# Edits to an antibody Fv against a DUF433 domain-containing protein

The target, a DUF433 domain-containing protein from the Microgenomates group: MTALIQQNPKILGGQPIMKGTRIPVSRVLALIAMNYTAEEIRKELPDIKGFTNQDFVSILSHFGTQIAQ

The starting Fv, numbered sequentially along each chain: VH: EVQLVESGGGLVQPGGSLRLSCAASGFTVSDSQIHWVRQAPGKGLEWVAYINPKKGFISYADSVKGRFTISADTSKNTAYLQMNSLRAEDTAVYYCARTVFGSGMSIAYWGQGTLVTVSS VL: DIQMTQSPSSLSASVGDRVTITCRASQSIDYAVAWYQQKPGKAPKLLIYSADRLQSGVPSRFSGSRSGTDFTLTISSLQPEDFATYYCQQSNFLRPSLTFGQGTKVEIK

Predicted structure:
Amino acid sequence: MTALIQQNPKILGGQPIMKGTRIPVSRVLALIAMNYTAEEIRKELPDIKGFTNQDFVSILSHFGTQIAQ
Amino acid sequence: EVQLVESGGGLVQPGGSLRLSCAASGFTVSDSQIHWVRQAPGKGLEWVAYINPKKGFISYADSVKGRFTISADTSKNTAYLQMNSLRAEDTAVYYCARTVFGSGMSIAYWGQGTLVTVSS
Amino acid sequence: DIQMTQSPSSLSASVGDRVTITCRASQSIDYAVAWYQQKPGKAPKLLIYSADRLQSGVPSRFSGSRSGTDFTLTISSLQPEDFATYYCQQSNFLRPSLTFGQGTKVEIK
Repeated sequence: MTALIQQNPKILGGQPIMKGTRIPVSRVLALIAMNYTAEEIRKELPDIKGFTNQDFVSILSHFGTQIAQ
Repeated sequence: EVQLVESGGGLVQPGGSLRLSCAASGFTVSDSQIHWVRQAPGKGLEWVAYINPKKGFISYADSVKGRFTISADTSKNTAYLQMNSLRAEDTAVYYCARTVFGSGMSIAYWGQGTLVTVSS
Repeated sequence: DIQMTQSPSSLSASVGDRVTITCRASQSIDYAVAWYQQKPGKAPKLLIYSADRLQSGVPSRFSGSRSGTDFTLTISSLQPEDFATYYCQQSNFLRPSLTFGQGTKVEIK
């Protein structure tokens, strides 16, 4: 589990969220799949303004590794 | 100033067609998320369709899928709703609308609406 | 499919009253819920987005909250211009439909 993601049973029933926010990772992944740039994602989801382009790459790589196993 | 102006509403018989227009100013339609939302007389709001022209995504409510087509013309800064095979239950005021950044699909900018009446 | 069930369908209130309107989602959803005000013959006006965030230009007497599947719009002290119909909306584009609640009419009395 990357340090960029957390789960809390009291937030969205324990769905993976962007660390320090209430934003589900699935929402970020969907925006990436819709060809949003990191800048566009930060504008659409201001609560994740501290997440860098490399952080988004790390999140994608994490889930890609999970699928490939 | 952001404005959306709907036009093309009117009276049509069941099975007929109408094309609604949403002329935009103060923003670029091709860079925006545009919705159509309708309201039958005396009833609540019903989302109809959505387009994101830049990203190429379109979605429809089940009640209109296969009959309505949403589109955008970037050269005219205008969105359209082509309505075919109209039914009495399609009678409503149709609003075009635009989301605000940072709000998901929340709709901050609304046109004045155009009335579509489907009656024999 | 997510249904947004609004209650009450109507209420009567006096100027100065605290008014609470509830919208229940049929399934667990995220914070992407919006609240709108609509007056007769007018387009809806966005009040609250993301469950509890006040839209620019909206008076601070309006507030929103989330508790599980229940979303609440509160008007802390009702004003004459607040007599209108209010709608909630599930506004997360990742869901198959962007569903509105049935509406709550707030009337004078």

All structures and binding outcomes reported here are computed predictions, not measurements.

1. With VH G102S and VL Y31N, predicted affinity is compromised. Originally, VH Gly102 in CDR-H3 grazes target Lys43, Glu44 and Pro46, and VL Tyr31 in CDR-L1 packs against target Leu12 and Arg22. The variant cannot be placed reliably on the target. Losing the ring or the glycine's flexibility could be responsible, and the starting design stays.

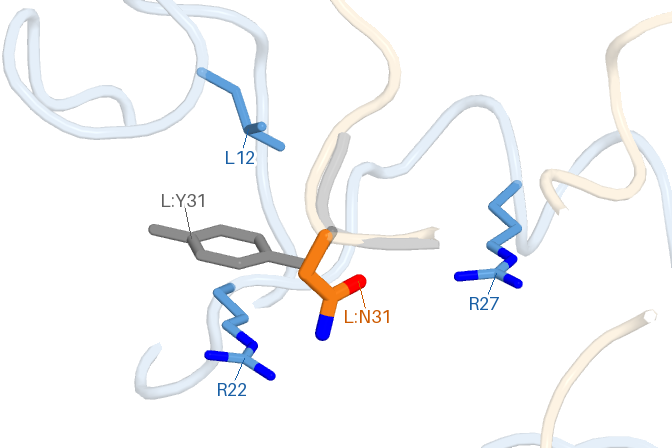
VL Y31N, overlaid on the earlier pose by target Leu12, Arg22 and Arg27, with the old side chain gray, the new one orange and the target blue. These views use one predicted model apiece and draw its polar contacts as dashes; the text follows the consensus of the predictions, so the two can differ.

2. The variant with VH F101Y and VL P96M is predicted to bind more strongly than the running best. VH Phe101 rests on target Lys43, whereas tyrosine also reaches Glu44. In CDR-L3, VL Pro96 has no persistent contact, but the longer methionine meets target Met34, a natural hydrophobic partner. Nearby, VL Phe93 moves from target Leu31 and Met34 to Arg27. Either edit could account for the gain, and both are carried forward.

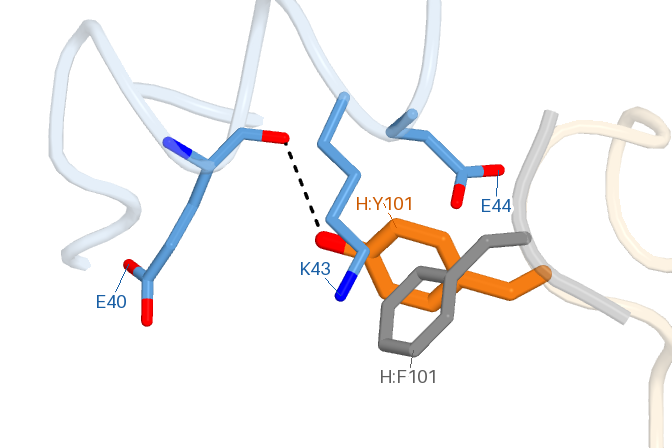
VH F101Y with target Glu40, Lys43 and Glu44.

3. When VL D30S is introduced, predicted binding holds steady. Serine keeps the packing of VL Asp30 against target Pro24 but gives up its salt bridge to Arg27. That charge pair therefore seems dispensable here. The edit is not retained.

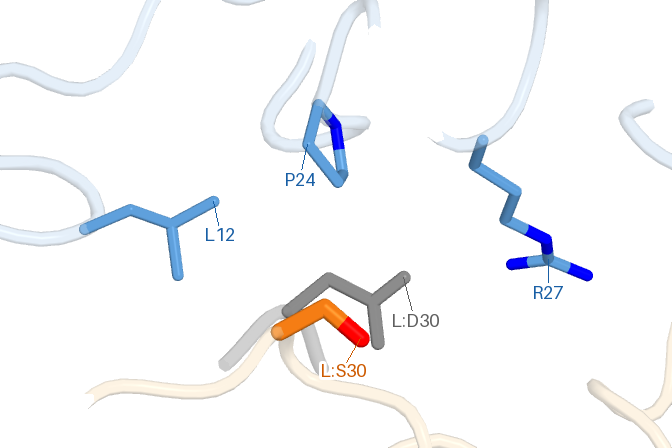
VL D30S with target Leu12, Pro24 and Arg27.

4. With VH K55I and VL Y31E, predicted affinity is severely compromised. VH Lys55 in CDR-H2 forms a salt bridge with target Glu40, hydrogen-bonds to the Asn35 backbone, and lies against Asn35 and Tyr36. Isoleucine can supply neither polar interaction, while glutamate replaces the VL ring that covers target Leu12 and Arg22. No dependable pose emerges, and this variant alone cannot separate the edits. Both are dropped.

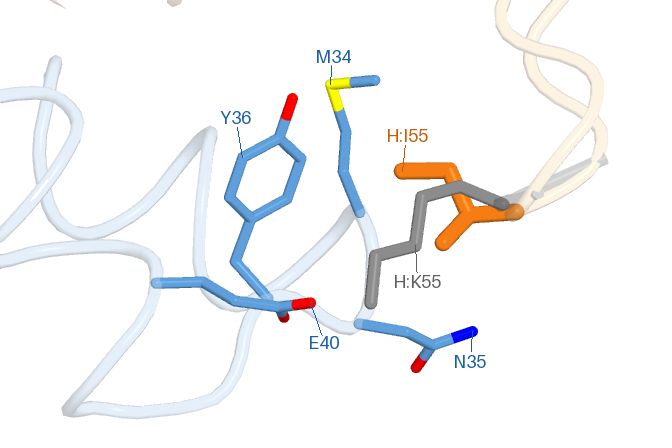
VH K55I, overlaid on the earlier pose, with target Met34, Asn35, Tyr36 and Glu40.

5. Predicted binding of the VH Y101D variant is on par with that of the running best. Aspartate trades the ring's packing on target Lys43 and Glu44 for a salt bridge to Lys43, but brings its negative charge close to Glu44. The gains and losses plausibly cancel. Tyrosine stays.

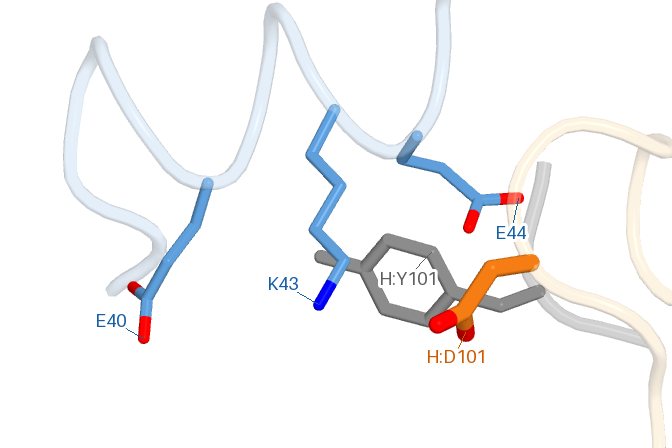
VH Y101D with target Glu40, Lys43 and Glu44.

6. When VL Y31R is introduced, predicted binding declines sharply. The edit puts a positive charge where tyrosine lies against target Leu12 and Arg22. Repulsion from Arg22 is a likely cause, although the pose is too uncertain to show it. The running best is unchanged.

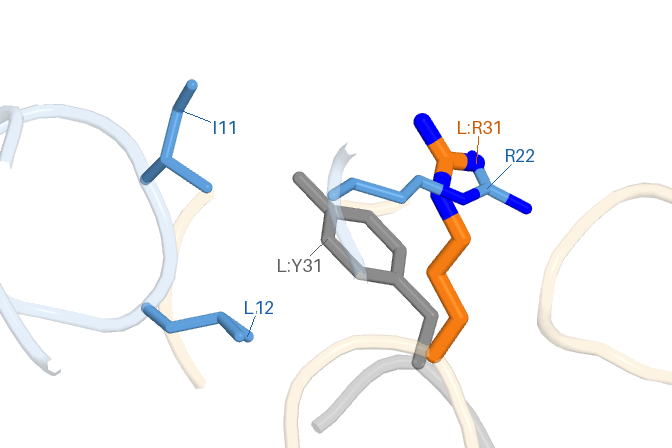
VL Y31R, overlaid on the earlier pose, with target Ile11, Leu12 and Arg22.

7. With VH F57V and VH A108P, predicted affinity is improved. In CDR-H2, valine packs against target Met34 as phenylalanine did, so this contact does not need a ring. Position 108 in CDR-H3 has no lasting target contact as either alanine or proline, though proline might stiffen the loop. VL Phe93 regains target Leu31. The contacts do not clearly explain the gain or assign it to one edit. Both are carried forward.

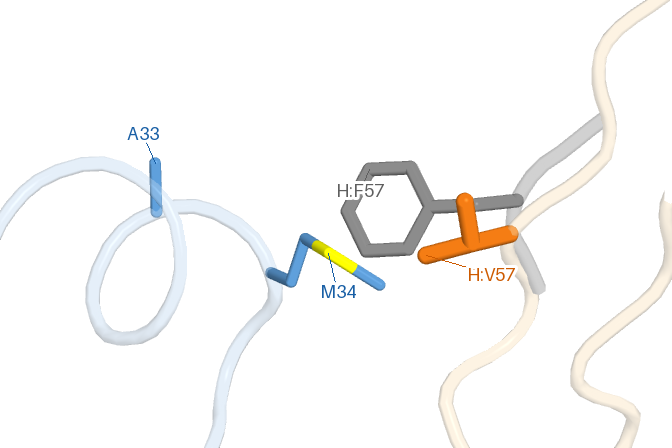
VH F57V with target Ala33 and Met34.

8. The variant with VH S103V and VL M96P is predicted to bind more weakly than the running best. VH position 103 only brushes target Glu44, as serine or valine. Restoring the VL proline removes the methionine's contact with target Met34, and VH Val57 loses Met34 too. Uncovering this hydrophobic residue is the likelier cause, though the edits are not separated. Neither is kept.

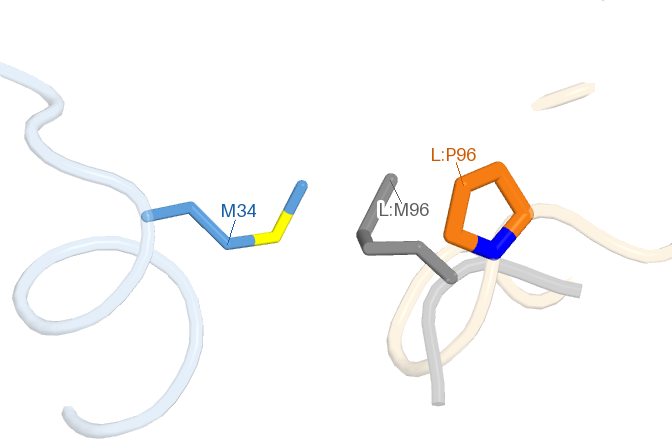
VL M96P with target Met34.

9. When VH G102E and VL L94W are introduced, predicted binding declines. The pose shifts, and the backbone hydrogen bond from VH Gly102 to target Glu44 gives way to one with Arg27. The new glutamate lies along target Leu45, Pro46 and Asp47, bonding to the Asp47 backbone but sitting near its like charge. VL Trp94 adds target Leu29 to the leucine's contact with Ala30. Meanwhile VH Tyr101 leaves target Lys43, and VH Gly104 loses its bond to Glu44. The added bulk apparently displaces useful contacts, and both edits are dropped.

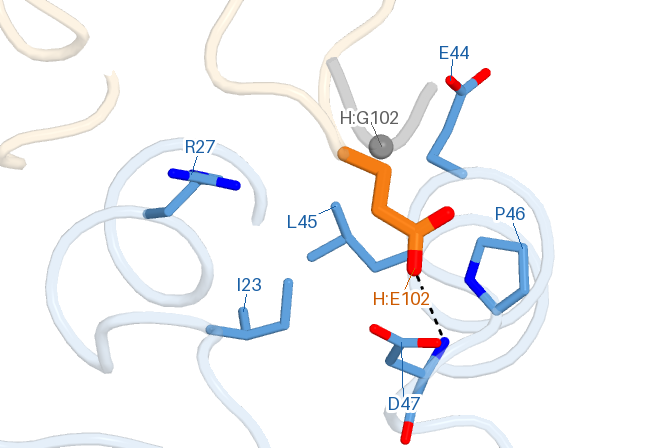
VH G102E, with the old binder overlaid on the new pose, beside target Arg27, Glu44, Leu45, Pro46 and Asp47.

10. With VH K54R and VL M96E, predicted affinity is severely compromised. In CDR-H2, arginine preserves the lysine's salt bridge to target Glu40. The VL glutamate, however, fails to keep the methionine's contact with target Met34. A charge at this hydrophobic site is the more plausible cause, consistent with variant 8, but it is not tested alone. The running best stands.

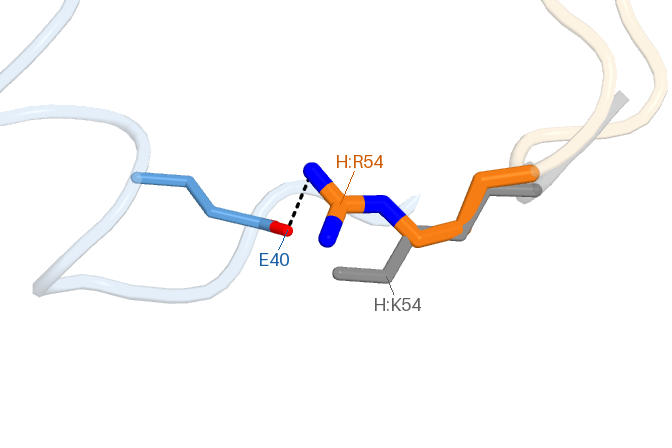
VH K54R with target Glu40.

11. Predicted binding of the VH G102S variant is weaker than that of the running best. Serine still makes a backbone hydrogen bond with target Glu44, but VH Gly104 loses its own, and VL Phe93 leaves target Leu31. A new bond from VH Asn52 to target Tyr36 evidently does not compensate. Together with variants 1 and 9, this suggests that the loop fits best with the small, flexible glycine, which stays.

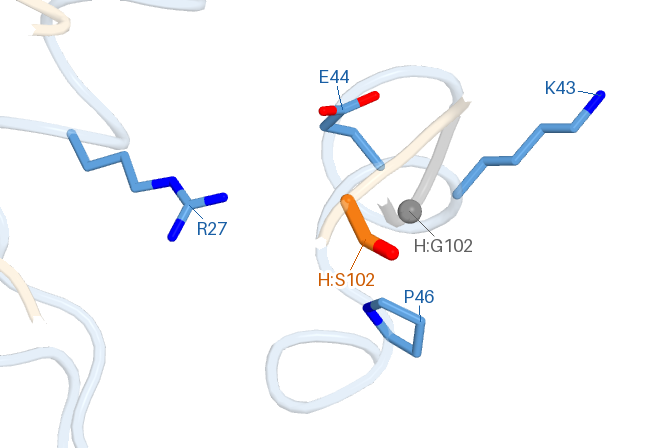
VH G102S with target Arg27, Lys43, Glu44 and Pro46.

12. When VH Y50N and VH M105V are introduced, predicted binding declines sharply. Tyr50 in CDR-H2 only skims target Met34, and asparagine has no regular contact. In CDR-H3, Met105 grazes target Glu44, while valine grazes Glu44 and Arg27. VL Phe93 exchanges target Leu31 for Ser26. These modest changes do not explain so large a loss; the original side chains may support the loops. Both edits are dropped.

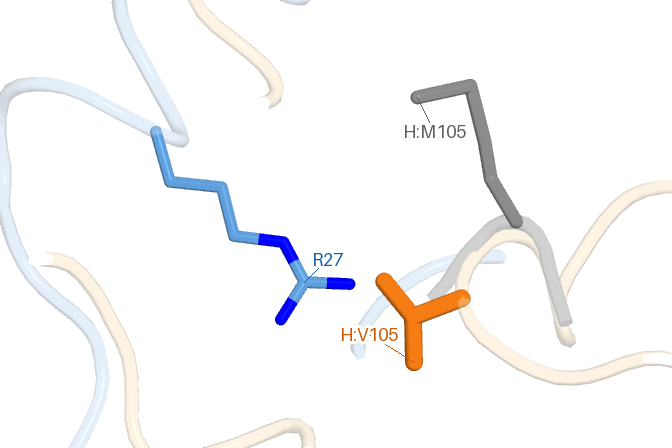
VH M105V with target Arg27.

13. With VL D30T and VL F93L, predicted affinity is severely compromised. In the running best, VL Asp30 touches target Leu12 and Pro24 and pairs with Arg27, while VL Phe93 packs against Arg27 and Leu31. The variant has no trustworthy pose. Since serine is tolerated at position 30, loss of the ring is the stronger suspect, although branched threonine may also contribute. Neither edit is retained.

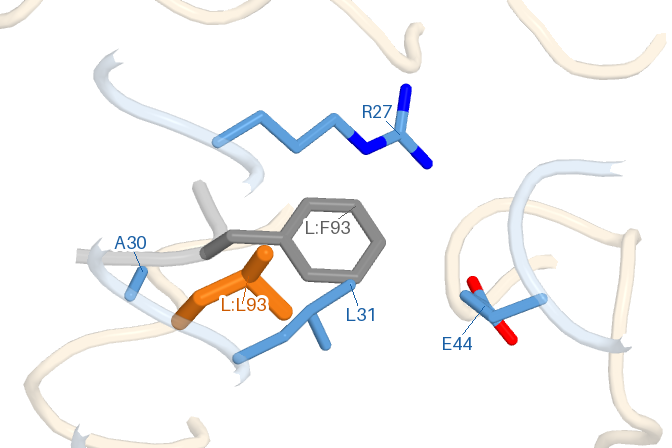
VL F93L with target Arg27, Ala30, Leu31 and Glu44.

14. The variant with VH Y101T and VL F93Q is predicted to bind far more weakly than the running best. By this stage VH Tyr101 spans target Tyr36, Glu40, Lys43 and Glu44 and hydrogen-bonds to Glu40; threonine reaches only Lys43. VL Gln93 keeps target Arg27 but loses the hydrophobic Leu31. Both edits shrink the packing surface and may share the cost. The running best stands.

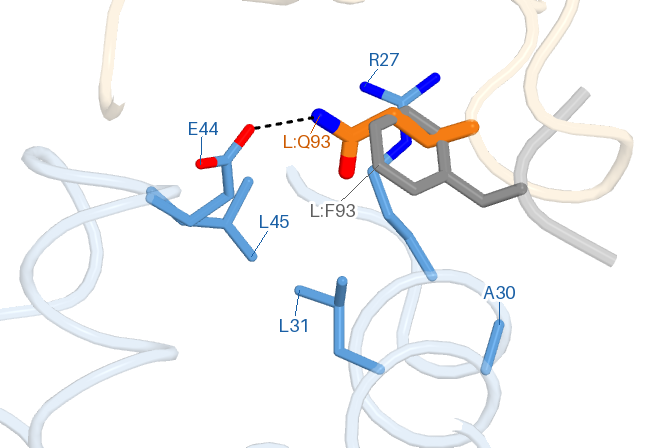
VL F93Q with target Arg27, Ala30, Leu31, Glu44 and Leu45.

15. When VL Y31E is introduced, predicted binding improves. Glutamate keeps the tyrosine's contact with target Leu12 and replaces packing on Arg22 with a salt bridge. Arg22 loses its bonds to VL Ser50 and Asp52 and now neighbors the like charge of VL Arg66 instead of VL Arg53. VL Ser28 gains a backbone hydrogen bond to target Gln15. Charge complementarity would explain both this gain and the loss with arginine in variant 6. It also points to VH K55I as the cause in variant 4, although the background differs. The edit is kept.

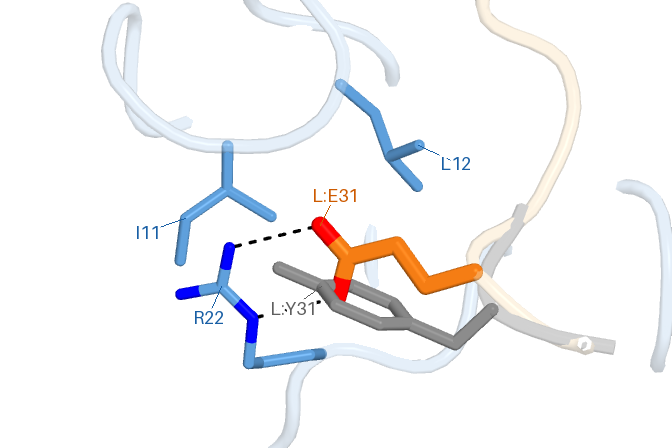
VL Y31E with target Ile11, Leu12 and Arg22.

The best design overall is variant 15, which carries VH F57V, F101Y and A108P with VL Y31E and P96M. Its interface is modelled with confidence, and it is predicted to bind far more strongly than the starting design.

Its sequence: VH: EVQLVESGGGLVQPGGSLRLSCAASGFTVSDSQIHWVRQAPGKGLEWVAYINPKKGVISYADSVKGRFTISADTSKNTAYLQMNSLRAEDTAVYYCARTVYGSGMSIPYWGQGTLVTVSS VL: DIQMTQSPSSLSASVGDRVTITCRASQSIDEAVAWYQQKPGKAPKLLIYSADRLQSGVPSRFSGSRSGTDFTLTISSLQPEDFATYYCQQSNFLRMSLTFGQGTKVEIK

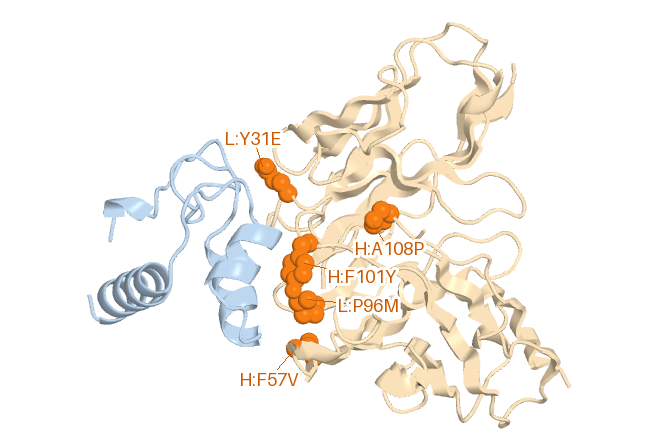
The final complex, with the target pale blue, the binder pale orange and side chains that differ from the start as orange spheres.

Against this target, the predictions favor complementary charges combined with hydrophobic cover. Glutamate at VL 31 suits target Arg22, and lysines at VH 54 and 55 suit target Glu40. Target Met34 is best met by nonpolar side chains, here VL Met96 and VH Val57, and target Arg27 and Leu31 by the ring of VL Phe93. Along target Glu40 to Glu44, the predictions favor VH Tyr101 followed by glycine at 102. Aspartate at VH 101 and serine at VL 30 are tolerated in the background tested.

The clearest edits to avoid are arginine at VL 31 and serine at VH 102. Paired edits also argue, less directly, against removing VH Lys55, losing the ring at VL 93, placing proline or glutamate at VL 96, or shrinking VH Tyr50 and Met105 together.